Biochemist: The target is a BON domain-containing protein from Sinorhizobium, possibly just one domain of it, and the binder is an antibody Fv.

Target: MSDTSNIFHVFPKKTKKRSEEPDIETAVTQALSSTGALDASYVFVTADGAEVTLAGWVHTRREIATAIDIACSVSGVRAVRNELSLD

Starting binder: VH: EVQLVESGGGVVQPGRSLRLSCAASGFTFSDGFMHWVRQAPGKGPEWVAVINTRTGRAHSADSVKGRFTISRDNSFNTLYLQMNSLGPEDTAVYYCARDYYTRGRRRRRIREIFWGQGTLVTVSS VL: QSVLTQPPSVSGAPGQRVTISCTGSSSNIELINRVHWYQQLPGRAPKLLIFDNNKRPSGVPDRFSGSKSGTSASLAITGLQTEDEAYYYCQSQGLGPRPFVFGGGTKVTVL

This is the structural model for those sequences.
Amino acid sequence: MSDTSNIFHVFPKKTKKRSEEPDIETAVTQALSSTGALDASYVFVTADGAEVTLAGWVHTRREIATAIDIACSVSGVRAVRNELSLD
Amino acid sequence: EVQLVESGGGVVQPGRSLRLSCAASGFTFSDGFMHWVRQAPGKGPEWVAVINTRTGRAHSADSVKGRFTISRDNSFNTLYLQMNSLGPEDTAVYYCARDYYTRGRRRRRIREIFWGQGTLVTVSS
Amino acid sequence: QSVLTQPPSVSGAPGQRVTISCTGSSSNIELINRVHWYQQLPGRAPKLLIFDNNKRPSGVPDRFSGSKSGTSASLAITGLQTEDEAYYYCQSQGLGPRPFVFGGGTKVTVL
């Protein structure tokens, strides 16, 4: 079991302090729901600080990679834990 | 044809437990998503929990997390909801529901959502 | 609580068109990407009417249609019939930390 292969770290480019930004869980969920590249119907997003966990189900391994990439791109995310399964 | 039949509802005192069952037929039970959804009198539906019947992995709404457990038995095509520490806010008709969506390349998206007829749970002194 | 907002009621005469809106809060507008609509007759379970914004299951008449415009979803009923008198609920998937959120429902009255 690759424990480090389930955690995807993000290089911090800068610390963004935005009082009006959605919380990280909401921002990641919005990003996943807005894409046409995956069906996020059964993706559950939780956050612990700057670490986001993606759990639930997607259809393909490519969709797993896409979900991780999208979550990593969201402002304030420092790490993404992948707990997605294929359905 | 798809049939979902819920049972196990009734009147219980606060703090007690109930186990609901949902007998399923007319589809491949072991390959899909099964839900519990409840509807309090005069209110819109509220999602309670989901299970992937193939793997047994589940997720629950925050309002019931730690108190309710969704499970299934693929040998008997039956979905369960174990409800512990019941309070008046849990009074509702409880429906089981099936959500199946295709993974197929030839059919882009086929989604089939069916609800049972529900079982009433009343929590009162 | 942030839920999907529907008008509490709409009405129309037989043969008319009615529409029902389903809108998330402004903080959740982009989360309405996959919307389902259900019809619930009194004393009955909800039935799926529209899935994935605009698709009809087999057996649903084509006078029921769904659409999504960036910030909200809409159900339209054309050729309104007496048996269409029911409650209608939208449901969205993939919304925030509270998935599978339902609207509060709209009663359709046929005059």
């Amino acid at each position: 079991m690759s424990d480090t292969s389930n955690i995807f770290h993000v290089f911090p480019k800068k610390t963004k302090k935005r009082s009006e930004e959605p919380d990280i869980e909401t921002a990641v969920t919005q990003a996943l729901s807005s894409t046409g590249a995956l069906d996020a119907s059964y993706v559950f997003v939780t956050a612990d600080g700057a670490e986001v966990t993606l759990a639930g189900w997607v259809h393909t391994r490519r969709e797993i990679a896409t979900a991780i990439d999208i979550a990593c791109s969201v402002s304030g995310v420092r790490a993404v834990r992948n707990e997605l399964s294929l359905d | 044809e798809v049939q979902l039949v819920e049972s196990g509802g009734g009147v219980v005192q606060p703090g007690r437990s109930l186990r609901l069952s949902c007998a399923a037929s007319g589809f491949t039970f072991s390959d899909g998503f099964m839900h519990w959804v409840r509807q309090a009198p005069g209110k819109g539906p509220e999602w309670v929990a989901v299970i992937n019947t193939r793997t047994g992995r589940a997720h629950s709404a925050d309002s019931v997390k730690g108190r309710f457990t969704i499970s299934r038995d693929n040998s008997f095509n039956t979905l369960y909801l174990q409800m512990n520490s019941l309070g008046p806010e849990d009074t509702a008709v409880y429906y089981c529901a099936r959500d199946y969506y295709t993974r197929g390349r030839r059919r882009r998206r086929i989604r089939e959502i069916f609800w049972g007829q529900g079982t009433l749970v009343t929590v009162s002194s | 609580q942030s839920v999907l907002t529907q008008p509490p009621s709409v009405s129309g005469a037989p043969g008319q068109r009615v529409t029902i809106s389903c809108t998330g809060s402004s903080s959740n507008i982009e989360l309405i990407n996959r919307v389902h609509w259900y019809q619930q007759l009194p004393g009955r379970a909800p039935k799926l009417l529209i899935f994935d914004n605009n698709k009809r299951p087999s057996g649903v008449p084509d006078r029921f249609s769904g659409s999504k415009s960036g910030t909200s979803a809409s159900l339209a009923i054309t050729g309104l019939q007496t048996e269409d008198e029911a409650y209608y609920y939208c449901q969205s998937q993939g919304l925030g930390p509270r998935p599978f959120v339902f609207g509060g429902g709209t009663k359709v009255t046929v005059l």

Where is the binding site?

Structural biologist: It centres on the target's Tyr42, Phe44 and Trp57, flanked by Asp39, Asp87 and a helix carrying Thr29 and Gln30. Structures and binding outcomes alike are computed, not measured. I label binder residues HC or LC for heavy or light chain; unlabelled residues are the target's. Numbering runs sequentially along each chain.

Biochemist: With the starting design as the reference, does HC F33P make the binder stick better?

Structural biologist: No, it makes predicted binding worse. HC Phe33, in CDR-H1, lies against Tyr42, Trp57 and Asp87. Proline keeps the aromatic partners but loses Asp87, the pose shifts, and HC Tyr101 leaves target His59. Its small, rigid ring probably cannot replace a broad aromatic face.

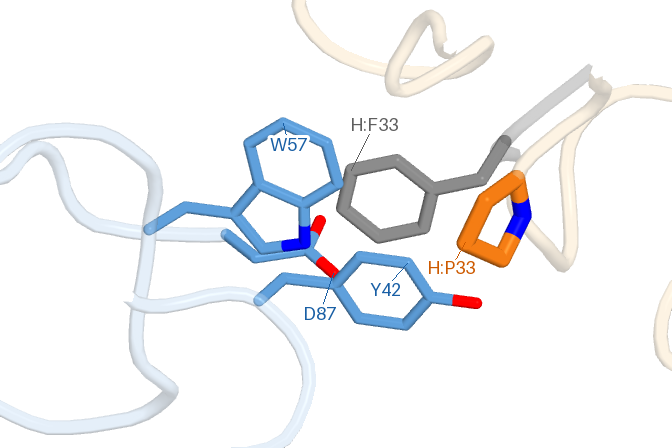
HC F33P, with the old side chain gray, the new one orange, and target Tyr42, Trp57 and Asp87 blue. Only one of the repeated predictions is pictured each time, with dashes for its possible hydrogen bonds; the text follows the consensus of the predictions, so the two can differ.

Biochemist: Pick the word for binding with HC T55I: stronger or weaker?

Structural biologist: Much weaker, in the prediction. HC Thr55 in CDR-H2 only grazes Trp57, yet with isoleucine the complex cannot be placed reliably. The loop may need a small or polar residue, but the contacts don't explain so large an effect.

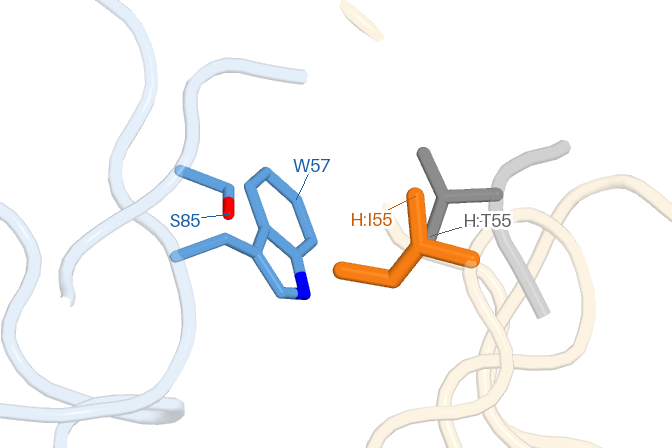
HC T55I beside target Trp57 and Ser85.

Biochemist: Does LC G96S/F100L leave binding intact?

Structural biologist: No, it impairs modelled binding. In CDR-L3, LC Phe100 rests on Tyr42 and Phe44, whereas leucine finds no lasting partner. LC Gly96 brushes Thr29, and serine adds only glancing contact with Phe44 and Val45. HC Arg57 also loses its hydrogen bond to Ser85. I suspect the lost aromatic packing, though either mutation could be responsible.

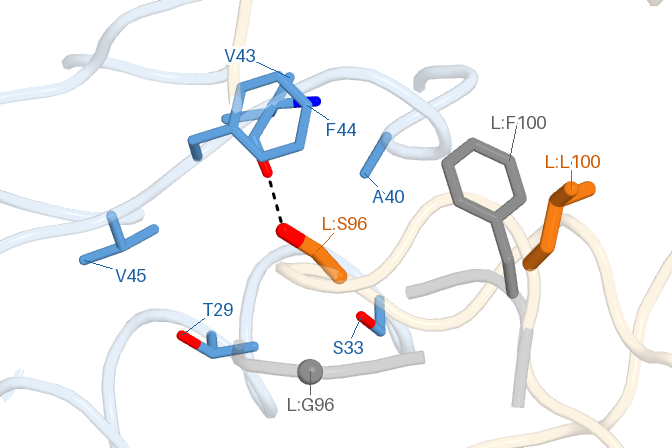
LC G96S/F100L near target Thr29, Phe44 and Val45, with the old binder laid onto the new pose.

Biochemist: Does LC L95G favour or disfavour binding?

Structural biologist: It favours predicted binding and becomes the reference. Leucine and glycine alike only skim Thr29 from CDR-L3. Elsewhere, HC Val50 gains packing against Trp57, while HC Asn52 loses its hydrogen bond to Asp87. Glycine may let the loop settle more comfortably, although its own contacts offer no explanation.

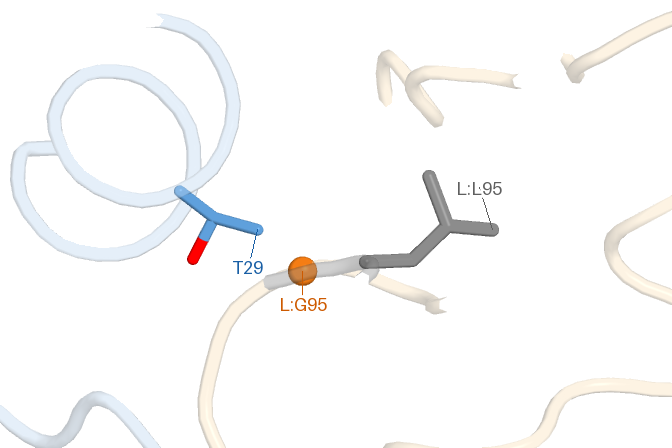
LC L95G beside target Thr29, with the old binder laid onto the new pose.

Biochemist: Any binding benefit from HC Y101H/LC L31N?

Structural biologist: None; it is a large predicted liability. HC Tyr101 in CDR-H3 sits against Tyr42 and target His59, while LC Leu31 in CDR-L1 has no stable contact in this reference. The variant yields no dependable pose. A smaller, more polar ring might pack less well, but this round cannot separate the mutations.

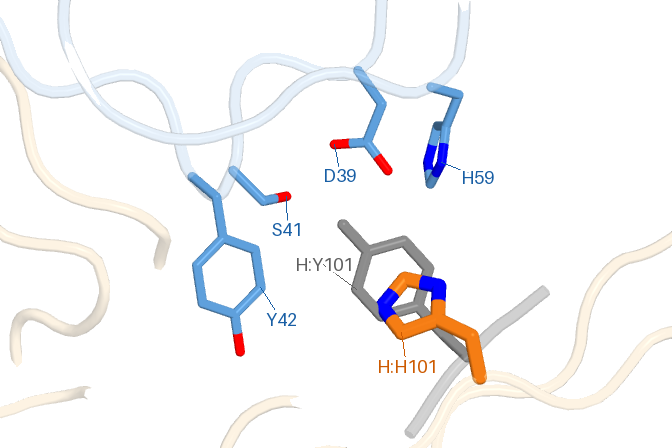
HC Y101H near target Tyr42 and His59, with the variant laid onto the earlier pose.

Biochemist: Does HC Y101G alone make it stick better?

Structural biologist: No, computed binding gets worse. Glycine gives up the packing on Tyr42 and target His59, and HC Val50 comes off Trp57. That suggests the tyrosine ring supplies useful contact surface.

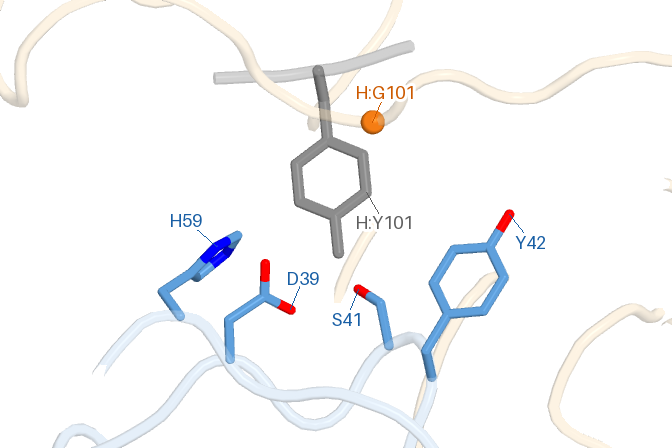
HC Y101G with target Asp39, Ser41, Tyr42 and His59.

Biochemist: Stronger or weaker with HC N52W?

Structural biologist: Weaker, as modelled. HC Asn52 in CDR-H2 leans on Trp57; tryptophan also reaches Phe44, Ala55 and Gly56. The pose shifts, bringing gains that include a salt bridge from HC Arg57 to Glu83. However, HC His35 loses its hydrogen bond and packing with Tyr42, and HC Val50 leaves Trp57. The new contacts apparently fail to repay those losses.

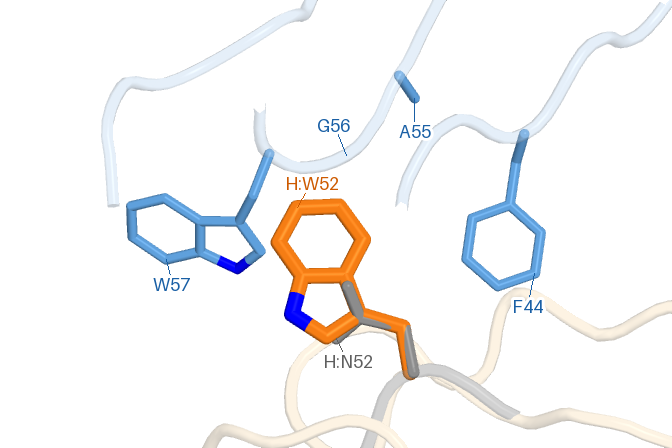
HC N52W with target Phe44, Ala55, Gly56 and Trp57, the old binder laid onto the new pose.

Biochemist: Does binding stay intact with LC P97Y?

Structural biologist: No, it is predicted to suffer severely. LC Pro97 in CDR-L3 lightly touches Glu25 and Val45, and tyrosine leaves no trustworthy bound arrangement. Its bulk may not fit, or the loop may need proline's constrained backbone.

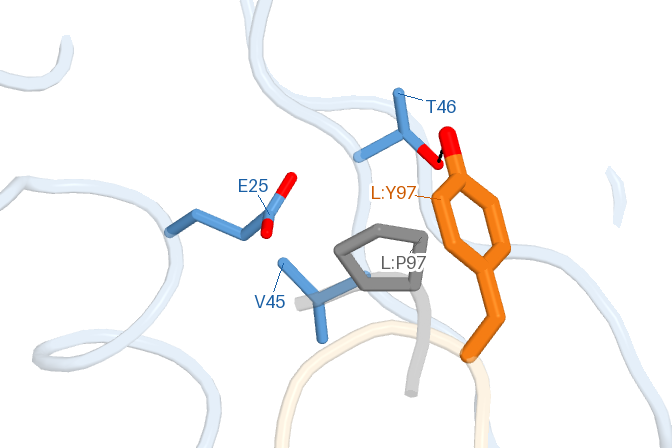
LC P97Y near target Glu25, Val45 and Thr46.

Biochemist: Is LC N28H favourable or unfavourable?

Structural biologist: Unfavourable for computed binding. LC Asn28 in CDR-L1 just reaches Thr26, while histidine holds no persistent contact. HC Asp99 gains packing on Tyr42, but HC His59 leaves Trp57 and HC Arg103 leaves target His59. The cost seems indirect.

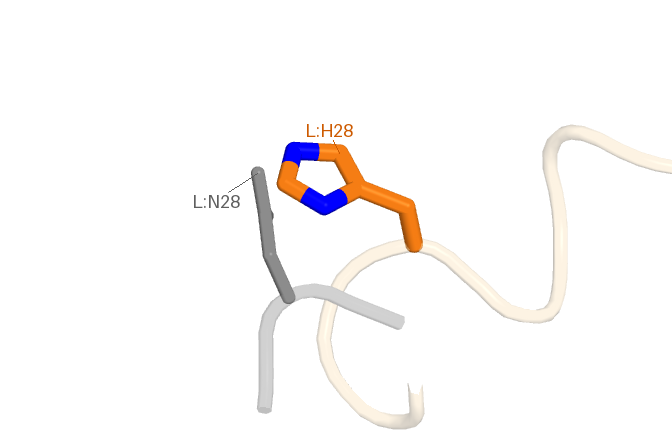
LC N28H, with the old binder laid onto the new pose and no target residue close enough to draw.

Biochemist: Any benefit from LC P97S/F100W?

Structural biologist: None, a predicted liability. Serine trades proline's light contacts with Glu25 and Val45 for one with Phe44. Tryptophan merely grazes Tyr42, where phenylalanine packed against both Tyr42 and Phe44. LC Pro99 picks up Tyr42, but HC Val50 loses Trp57 and HC Arg103 loses target His59. The larger ring may fit poorly, though serine could also unsettle the loop.

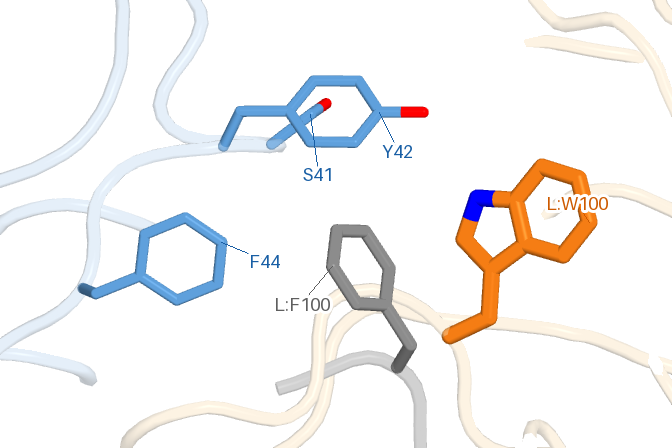
LC F100W with target Ser41, Tyr42 and Phe44.

Biochemist: Would HC V50Y help the binder stick?

Structural biologist: No, it makes expected binding far worse. HC Val50 in CDR-H2 nestles against Phe44 and Trp57, and no convincing pose emerges with tyrosine. The space by those rings probably suits a compact hydrophobic side chain.

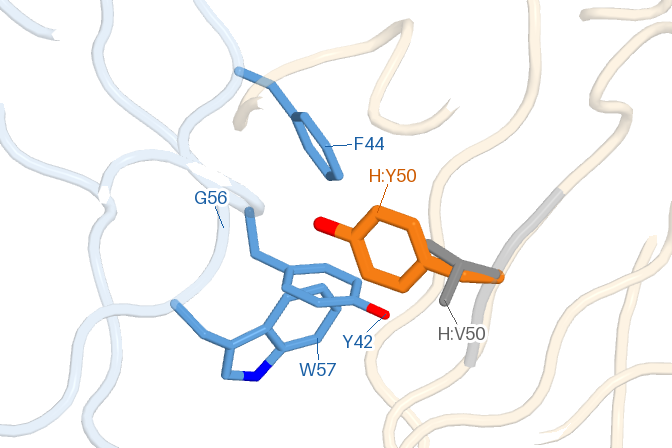
HC V50Y near target Phe44 and Trp57, with the variant laid onto the earlier pose.

Biochemist: And LC I29V/R34H: stronger or weaker?

Structural biologist: Neither; predicted binding is about equal, so the reference stays. Both sit in CDR-L1. LC Ile29 skims Pro22, Thr26 and Gln30, whereas valine packs against Thr26 and Thr29. Histidine gives up LC Arg34's salt bridge to Asp39 without finding a firm partner, while LC Gly95 gains a backbone hydrogen bond with Ser41. Gains and losses may cancel.

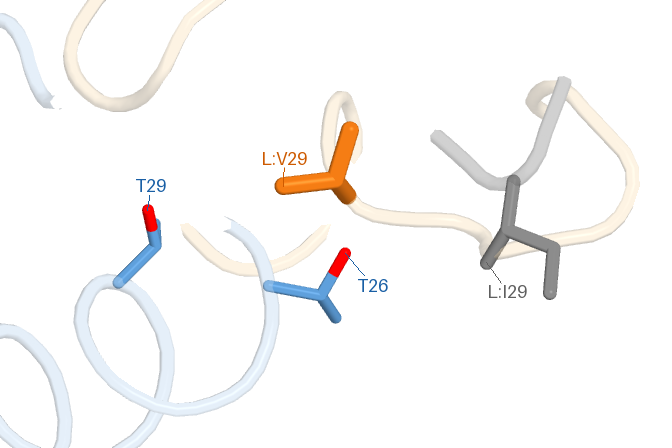
LC I29V with target Thr26 and Thr29, the old binder laid onto the new pose.

Biochemist: Does HC N52F leave binding intact?

Structural biologist: No, it impairs predicted binding. Like tryptophan, phenylalanine extends asparagine's Trp57 contact to Phe44, Ala55 and Gly56, and here the binder adopts a different pose. Both results suggest that a bulky ring at this position displaces a better arrangement.

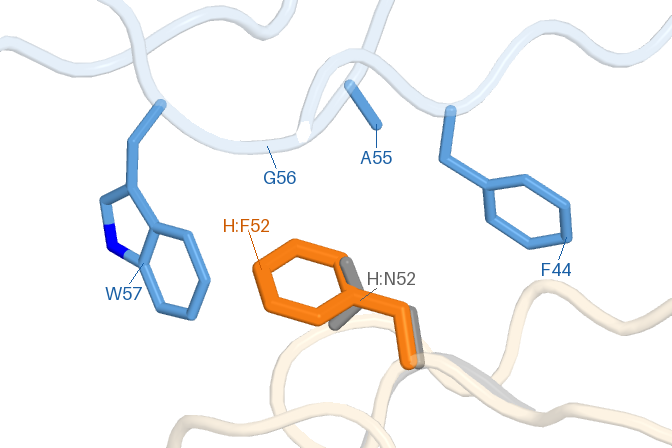
HC N52F with target Phe44, Ala55, Gly56 and Trp57, the old binder laid onto the new pose.

Biochemist: Does HC D99E favour or disfavour binding?

Structural biologist: It disfavours modelled binding. HC Asp99 in CDR-H3 hydrogen-bonds to Tyr42. Glutamate keeps that bond and adds packing, and the LC Gly95 backbone bonds to Ser33. Yet HC Val50 loses Trp57, and HC Tyr101 and HC Arg103 both lose target His59. The extra methylene may push neighbouring contacts out of register.

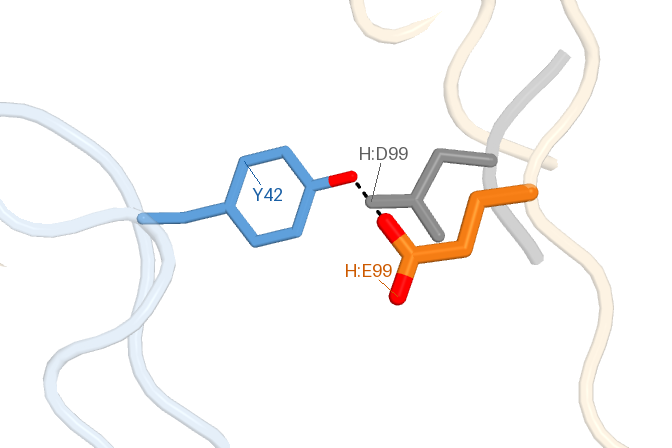
HC D99E beside target Tyr42.

Biochemist: Any binding benefit from LC R34H/R98S?

Structural biologist: Yes, a predicted benefit, and this becomes the reference. LC His34 exchanges arginine's Asp39 salt bridge for packing on Ser41, and HC Asp99 gains packing on Tyr42. Neither arginine nor serine at LC position 98, in CDR-L3, holds a steady contact. Better fit or reduced positive charge might help, but LC R34H also appeared in a neutral pair, and neither mutation is tested alone.

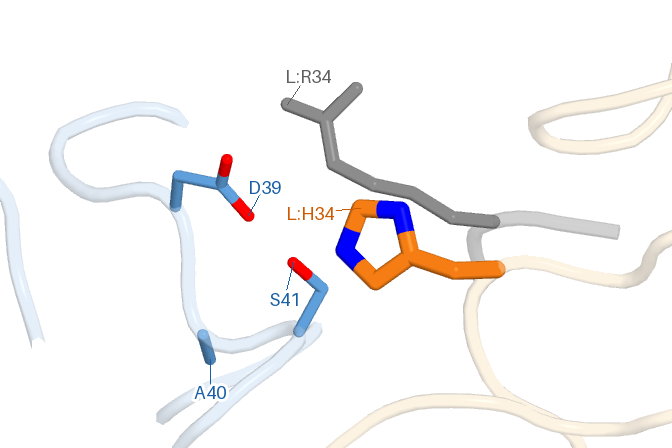
LC R34H with target Asp39, Ala40 and Ser41.

Biochemist: Does LC I32S/H34D make it stick better?

Structural biologist: No, predicted binding is far worse. LC position 32, in CDR-L1, has no stable contact before or after, while aspartate loses histidine's packing on Ser41. The pose shifts. Despite some new contacts, HC Arg54 loses its bond to the Asp87 backbone, HC Asp99 its Tyr42 packing, and LC Leu31 its Gln30 packing. Repulsion from Asp39 is plausible, though serine may contribute.

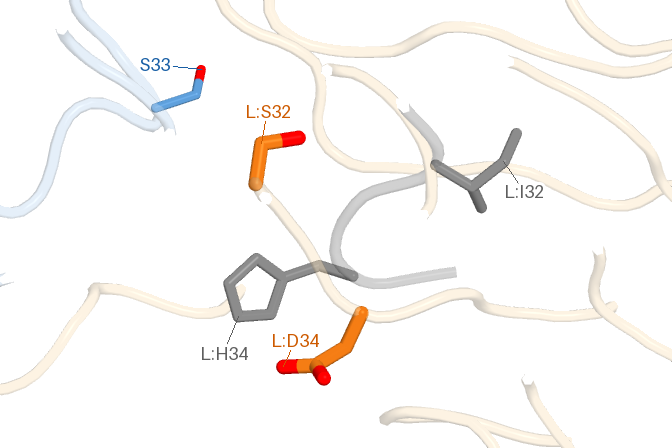
LC I32S/H34D with target Ser33, the old binder laid onto the new pose.

Biochemist: Which design comes out best overall?

Structural biologist: The one carrying LC R34H/L95G/R98S. It is predicted to bind far better than the start, with moderate confidence in its interface.

Final binder: VH: EVQLVESGGGVVQPGRSLRLSCAASGFTFSDGFMHWVRQAPGKGPEWVAVINTRTGRAHSADSVKGRFTISRDNSFNTLYLQMNSLGPEDTAVYYCARDYYTRGRRRRRIREIFWGQGTLVTVSS VL: QSVLTQPPSVSGAPGQRVTISCTGSSSNIELINHVHWYQQLPGRAPKLLIFDNNKRPSGVPDRFSGSKSGTSASLAITGLQTEDEAYYYCQSQGGGPSPFVFGGGTKVTVL

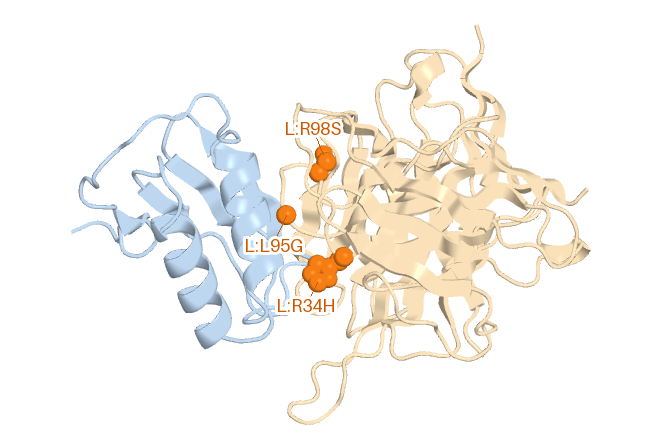
The whole final complex, with the target pale blue, the binder pale orange and side chains that differ from the start as orange spheres.

Biochemist: So what does this target want from a binder?

Structural biologist: The predictions favour a close fit around its aromatic residues. That means rings at HC Phe33 for Tyr42 and Trp57, LC Phe100 for Tyr42 and Phe44, HC His59 for Phe44 and Trp57, and HC Tyr101 for target His59. HC His35 and the short HC Asp99 hydrogen-bond to Tyr42, while compact HC Val50 and HC Asn52 sit against Trp57.

Around that core, HC Arg103 and HC Arg109 form salt bridges with Asp87 and Asp39, and LC His34 meets Ser41. LC Gly95 and LC Gly96 pair backbone to backbone with Val43 and Val45, and LC Pro97 rests on Glu25.

The predictions discourage bulky rings at HC positions 50 and 52 or LC position 97, isoleucine at HC position 55, lengthening HC Asp99, stripping away contact aromatics and, less certainly, an acid at LC position 34. Extra local contacts appear to be a poor trade when they disturb the rest of the interface.